The target is a bacterial YkgJ family cysteine cluster protein.

Target sequence: MTPMPLSKKYEILVASADLAFREMRSQYPSCVTCAPHCSDCCHAVFGLFLIEAAHMRFHFEELTEKEKRRTVSRAAEAEKEMERIIEETRRGKELQGSFLPEKARVRCPLLNEADECVLYSYRPLTCRVYGIPTAIKGNARVCWKTKFNKDKTYPVFNLDEANRKLYQLSMEFLKQAGGSDPSKAGFLVSVSKVITASMDDLIKQVFL

Starting minibinder sequence: MYIKLDEDSFDEILQRYIMHIYLQENYEEFKEAIMKRNGVSEEEAEEQLYEIMMDRFKEDFEDFLKRIR

Backbone model:
């Protein structure tokens, strides 16, 4: 029996996230506030698993040369801001013994000047569920712009389970790419790193 | 499954990513420390590090750092 390609397994996983979003919008239409040109979640700082990075990088290469150049320029700006945040975190640990940055926001390089994601159809998993209740370790959270009532209970998307599946797919991807330590598949990368490096360089810099 | 929403929605994702960066920069050191202090195999230490990387609060991560010193 021929195993399913990793790209197909990943697409099935993100399709389940899209289904969860659509079901929540159907059941709670007044609570889900996501709309065209709403870009708040595009300023949240989060990392991508390797399988998400690979998928995004492949489709990034399919953009026009003009749009790729614009995106690379935005990525350079985002990377400078990320470096500042990381350095402040390191100083905070040395001086205060804790990690800080509260309220840091970095504009996603994929968000163009019209507040539209240039790779919208190929968004990583977090982007697809940010606007609905999601749970990590039994703790449910949602975008602050939604109208879900904090005093109520809601069905949730299980982000722990999704992350475990992303980790497993990333582990298999890293093995196929020649990685000597598949456990590093839990490492995360920023969108700006995905945009500014080849997959080979990204793997060497972060996962080897 | 139905869960009550937490008051803080945004900061956890950001803090998890920042904690991942710190852990990633020191990954081998932490793995060796876990193997030594807990008397576990490399594979077991890797699994423990995965659970820490998926941890939702920086306070739990700070407690981990104290335990492995």
């Amino acid at each position: 029996m021929t195993p399913m390609p990793l790209s197909k397994k990943y697409e099935i996983l993100v399709a389940s996230a899209d289904l969860a979003f659509r079901e929540m919008r159907s059941q709670y239409p007044s609570c889900v506030t996501c709309a065209p040109h709403c870009s708040d979640c595009c300023h949240a700082v989060f990392g991508l698993f390797l399988i998400e990075a690979a998928h995004m990088r492949f489709h990034f290469e399919e953009l026009t040369e003009k749009e790729k150049r614009r995106t690379v320029s935005r990525a350079a700006e985002a990377e400078k801001e990320m470096e500042r945040i990381i350095e402040e975190t390191r100083r905070g640990k040395e001086l205060q013994g804790s990690f800080l940055p509260e309220k840091a926001r970095v504009r996603c390089p994929l968000l163009n000047e019209a507040d539209e994601c240039v790779l919208y159809s190929y968004r990583p998993l977090t982007c697809r569920v940010y606007g609905i209740p999601t749970a990590i370790k039994g703790n449910a959270r949602v975008c602050w712009k939604t109208k879900f009532n904090k005093d109520k209970t809601y069905p949730v998307f299980n982000l722990d389970e999704a992350n475990r599946k992303l980790y497993q797919l990333s582990m298999e991807f890293l093995k196929q790419a020649g990685g000597s330590d598949p456990s590093k598949a839990g490492f995360l990368v920023s969108v700006s790193k995905v945009i500014t490096a080849s997959m080979d360089d990204l793997i060497k810099q972060v996962f080897l | 499954m139905y869960i009550k929403l937490d008051e803080d929605s945004f900061d956890e994702i950001l803090q998890r990513y920042i904690m991942h960066i710190y852990l990633q920069e020191n990954y081998e050191e932490f793995k060796e420390a876990i193997m030594k202090r807990n008397g576990v195999s490399e594979e077991e230490a890797e699994e423990q590090l995965y659970e820490i990387m998926m941890d939702r609060f920086k306070e739990d991560f700070e407690d981990f750092l104290k335990r492995i010193r």

All structures and binding effects here are computed rather than measured, so they may be mistaken.

The first candidate, Leu14→Phe/Glu51→Met, scores about level with the starting binder and is not kept. In the binder's first helix, Phe14 retains leucine's contacts with target Val45 and Ala104 and also reaches Ile85 and Pro101 through Lys103. In the second helix, Met51 gives up salt bridges to target Lys137 and Arg164, so gain and loss may cancel.

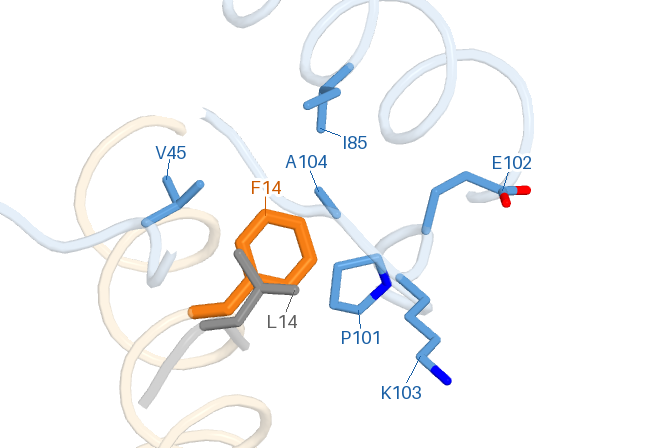
Leu14→Phe, with the old side chain gray, the new one orange, and target Val45, Ile85 and Pro101 through Ala104 blue. Dashes in these pictures mark polar contacts in a single prediction; the text follows the consensus of the predictions, so the two can differ.

Tyr22→Phe leaves predicted binding essentially unchanged, and the starting design stays. Without its hydroxyl, this first-helix ring keeps target Phe99 and trades Lys93 for Ile86, Thr89 and Arg90. The hydroxyl appears dispensable.

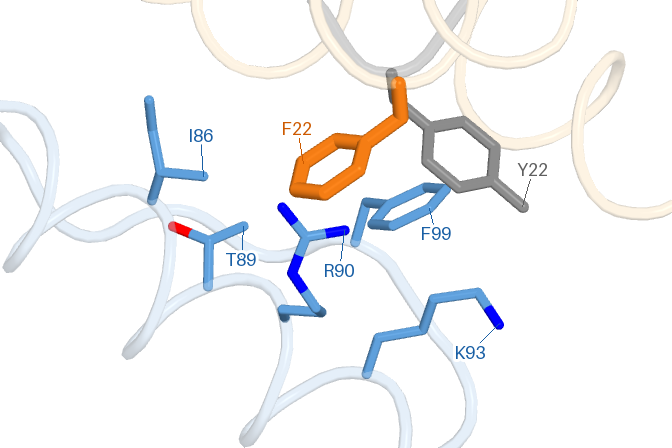
Tyr22→Phe with target Ile86, Thr89, Arg90, Lys93 and Phe99.

Tyr17→Trp/Tyr22→Ile is also neutral by the score and is set aside. Trp17, in the first helix, occupies the same target pocket around Val45, Met82 and Leu188 but loses the hydrogen bond to the Ser190 backbone. The smaller Ile22 leaves target Lys93 and Phe99 and only grazes Thr89.

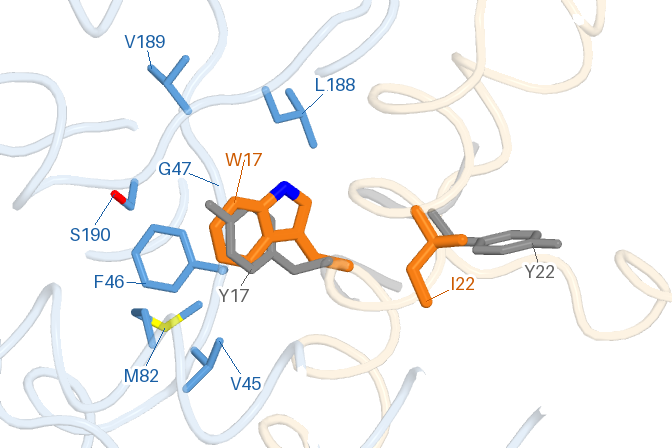
Tyr17→Trp/Tyr22→Ile with target Val45 through Gly47, Met82 and Leu188 through Ser190.

Met1→Arg/Glu62→Pro is a far poorer predicted binder and is dropped. Originally, Met1 makes a backbone hydrogen bond with target Val156, and Glu62 lies against target Ser98 and Phe99. The candidate cannot be placed reliably, so its contacts are unknown. Proline may disrupt the third helix, but neither change is tested alone.

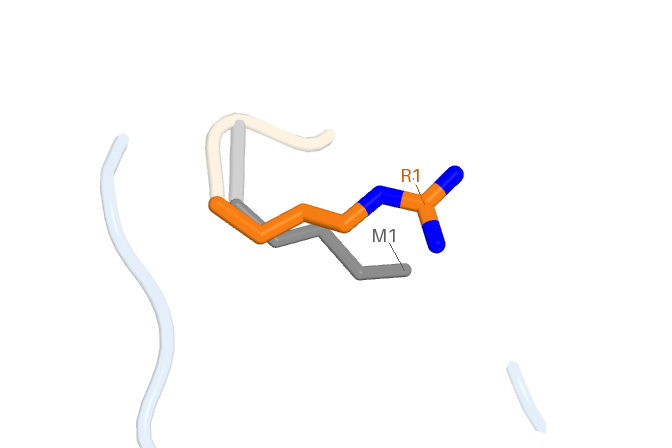
Met1→Arg, with no target residue near enough to show.

For Asp8→Gln, the predicted effect is strongly positive. Asp8, on the binder's strand, only brushes target Arg141, whereas Gln8 rests against Tyr130, Arg141 and Val142. Both Gln8 and binder Asp6 gain backbone hydrogen bonds with target Val142, although binder Ile3 loses its bond to Tyr154. Glutamine generally suits a strand better than aspartate, which may help the backbones pair. This becomes the best design so far.

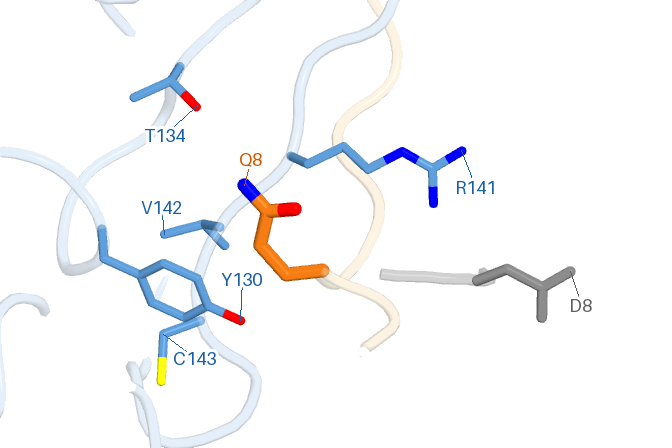
Asp8→Gln, with the old binder overlaid on the new pose, beside target Tyr130, Arg141 and Val142.

Glu46→Asp scores below the best design so far and is discarded. Either acid, in the second helix, touches target Ser183 and sits near the similarly charged Asp181. Binder Tyr27 loses its hydrogen bond to Ser183, which may matter, but the contacts at position 46 itself do not explain the decline.

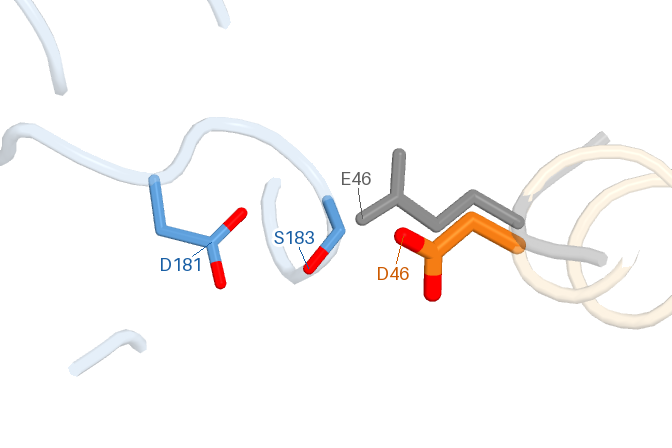
Glu46→Asp beside target Asp181 and Ser183.

Lys58→Arg is predicted to impair binding, so lysine stays. In the best design so far, this third-helix residue has no stable partner, and arginine only skims target Lys137. Elsewhere, the binder's strand loses the backbone bond from Asp6 to target Val142, plus contacts with target Trp144 and Tyr130. Those losses may outweigh the contacts that binder Ile3 regains.

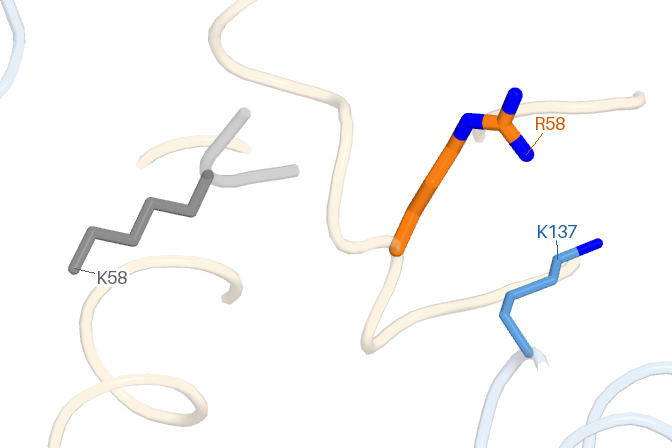
Lys58→Arg near target Lys137, with the old binder overlaid on the new pose.

Tyr2→Leu/Leu14→Met is inferior by the score and is not adopted. Position 2, in the binder's opening loop, shifts from target Thr153 to Tyr154 and Pro155. Leu14 nestles among target Val45, Ile85, Pro101 and Ala104, while Met14 hardly reaches Val45. Lost hydrophobic packing is a plausible cause, though the two changes cannot be separated.

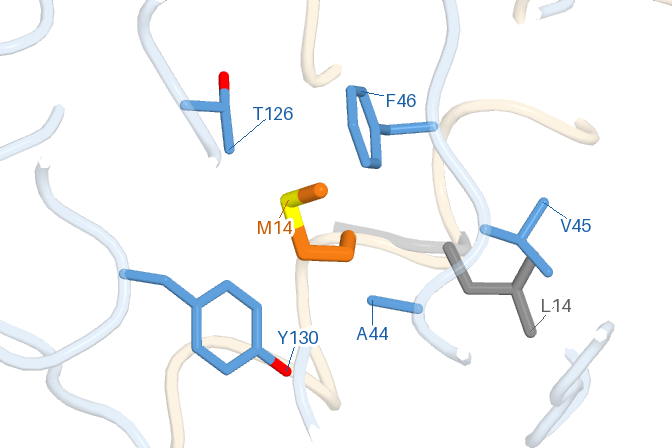
Leu14→Met, with the old binder overlaid on the new pose, near target Ala44, Val45, Phe46 and Tyr130.

With Lys58→Glu, the predicted effect is negligible, and the change is not kept. Glu58 makes only glancing contact with target Asn139, where lysine has no steady partner at all. Since reversing the charge is tolerated while arginine is unfavorable, charge alone probably does not govern this position.

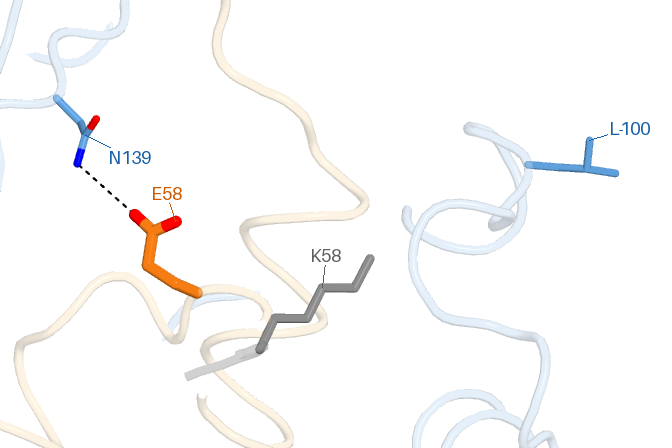
Lys58→Glu with target Leu100 and Asn139.

Glu7→Asp/Phe10→Pro is a better predicted binder, and both changes carry forward. On the strand, Asp7 preserves the salt bridge to target Lys150 and the contact with Trp144. Pro10 keeps target Asp40, Ala44 and Arg105 and exchanges Ala104 for His43. Between them, binder Gln8 gains backbone hydrogen bonds to target Tyr130 and Trp144. Proline fits well at the start of a helix and may steady this junction, although Asp7 could also contribute.

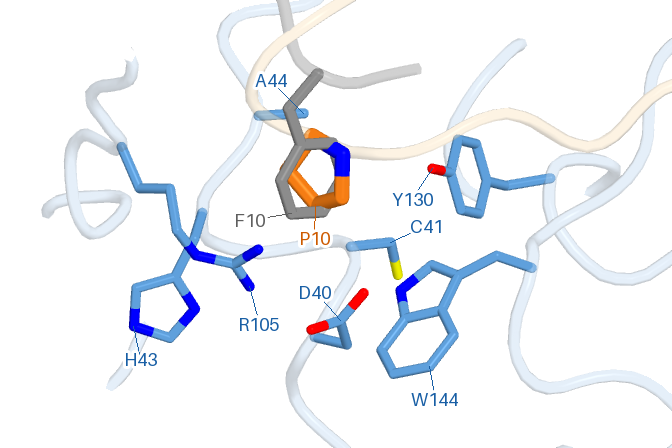
Phe10→Pro among target Asp40, His43, Ala44, Arg105, Tyr130 and Trp144.

Tyr17→Leu/Met54→Leu scores far below the best design so far and is rejected. Tyr17 fills its pocket and bonds to the target's Ser190 backbone, while Met54, in the second helix, touches target Phe49, Asn163 and Gly186. No trustworthy arrangement emerges for the candidate. Leucine may be too small to replace the ring at 17, but the branching at 54 could also be responsible.

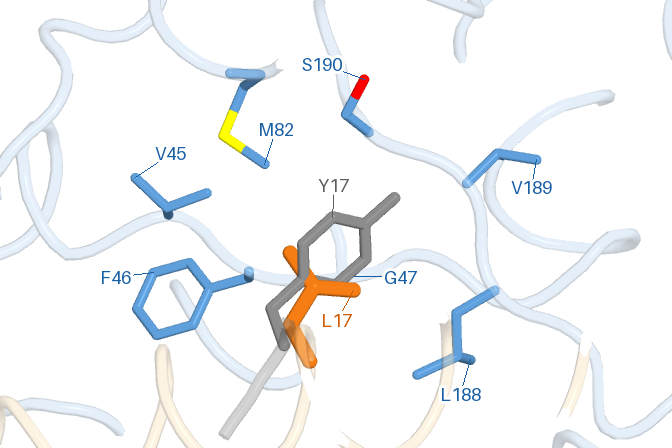
Tyr17→Leu with target Val45 through Gly47, Met82 and Leu188 through Ser190.

The predicted effect of Met1→Ile/Arg56→Lys is strongly negative, so neither is retained. Ile1 adds a backbone hydrogen bond with target Val156, where Met1 has no lasting contact. In the loop after the second helix, Arg56 leans on target Ile136, but Lys56 merely brushes Lys137. Binder Gln8 also loses its hydrogen bond to target Tyr130. These losses may contribute, though they do not clearly account for so large a drop.

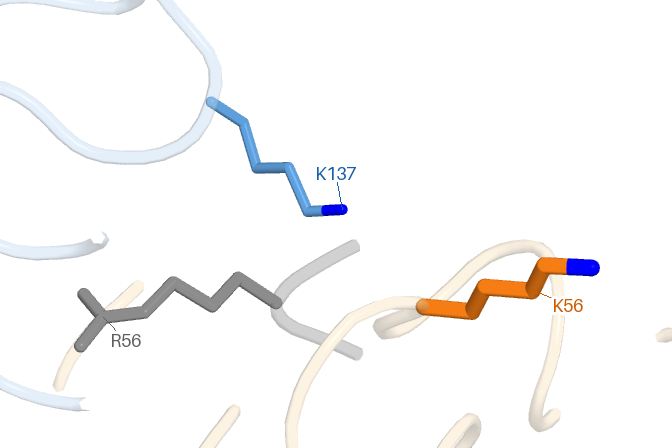
Arg56→Lys near target Lys137, with the old binder overlaid on the new pose.

Tyr2→His/Ile18→Val scores on a par with the best design so far, which stays in place. His2 lets go of target Thr153. In the first helix, Val18 keeps target Thr89 and Pro101 and adds Ile86, suggesting that a smaller branched hydrophobic residue can serve here.

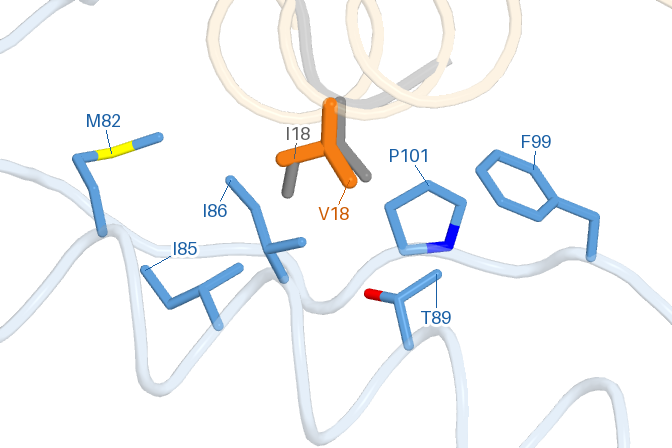
Ile18→Val with target residues including Ile86, Thr89 and Pro101.

Asp6→Thr/Glu28→Gln makes no appreciable difference to predicted binding and is left behind. Thr6 maintains the strand's backbone bonds with target Ala140 and Val142 and adds a hydrogen bond to the Ala140 backbone. Gln28 removes a first-helix negative charge near target Asp181 but finds no partner. That repulsion may have cost little.

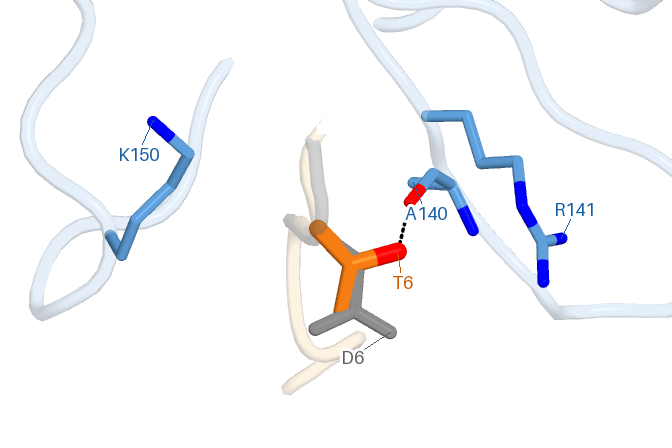
Asp6→Thr beside target Ala140, Arg141 and Lys150.

Asp6→Arg/Tyr17→Trp is predicted to improve binding, and both changes are kept. Arg6 preserves the backbone pairing and lies against target Arg141 despite their shared charge, as arginines can when they stack. Trp17 holds the same pocket without the bond to target Ser190. Binder Gln15, Ile18 and Met19 all gain contact with target Leu100. Tryptophan was earlier part of a neutral pair, so the gain may reflect Arg6, the changed background or the combination.

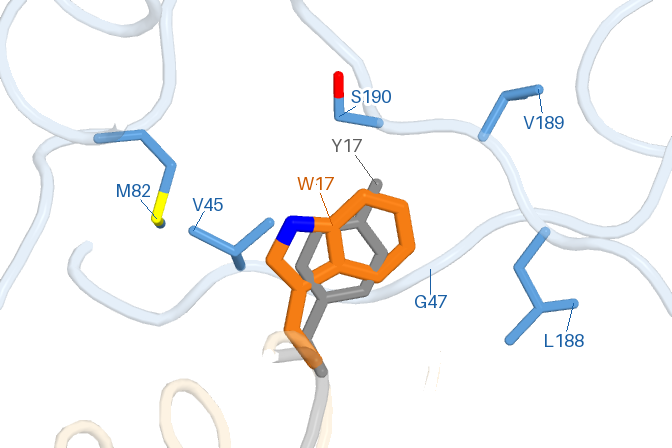
Tyr17→Trp with target Val45, Gly47, Met82 and Leu188 through Ser190.

That candidate is the best overall and a far better predicted binder than the start, with a confidently modelled interface. It carries Asp6→Arg/Glu7→Asp/Asp8→Gln/Phe10→Pro/Tyr17→Trp.

Final sequence: MYIKLRDQSPDEILQRWIMHIYLQENYEEFKEAIMKRNGVSEEEAEEQLYEIMMDRFKEDFEDFLKRIR

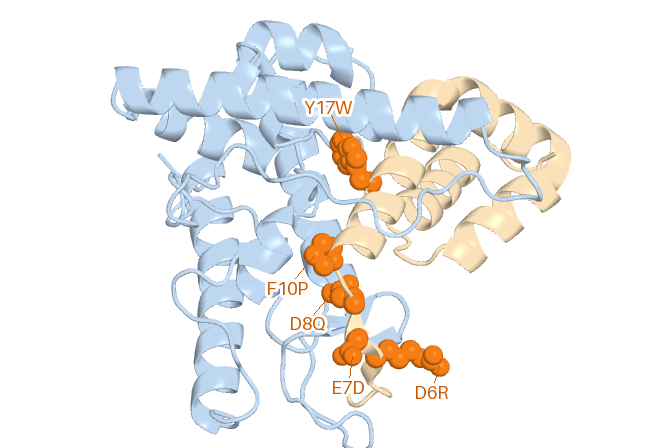
The final complex, with the target pale blue, the binder pale orange and side chains that differ from the start as orange spheres.

The predictions favor a binder whose strand pairs, backbone to backbone, with target Ala140, Val142 and Trp144. Glutamine in place of aspartate at binder position 8 is the clearest lesson, because it is the only gain isolated to one change. Position 6 keeps its pairing as aspartate, threonine or arginine. An acid at 7 meets target Lys150, and Asp7 together with Pro10 at the start of the helix is favored.

Along the first helix, the models favor hydrophobic packing: leucine at 14 against target Val45 and Ile85, a large aromatic at 17 between target Val45, Met82 and Leu188, and isoleucine or valine at 18 beside target Pro101. Phenylalanine at 14 appears tolerable, and position 22 seems permissive. Further along, the best design retains Met54 against target Phe49 and Arg56 against target Ile136.

The predictions argue against Asp46 and Arg58 in the binder, each unfavorable alone. Met14, Leu17, Leu54, Lys56 and a proline within the third helix also deserve caution, as does replacing Met1, although that evidence comes only from paired changes. Extra contacts alone often bring no predicted benefit, so check any change for what it does to the strand pairing and the hydrophobic face of the first helix.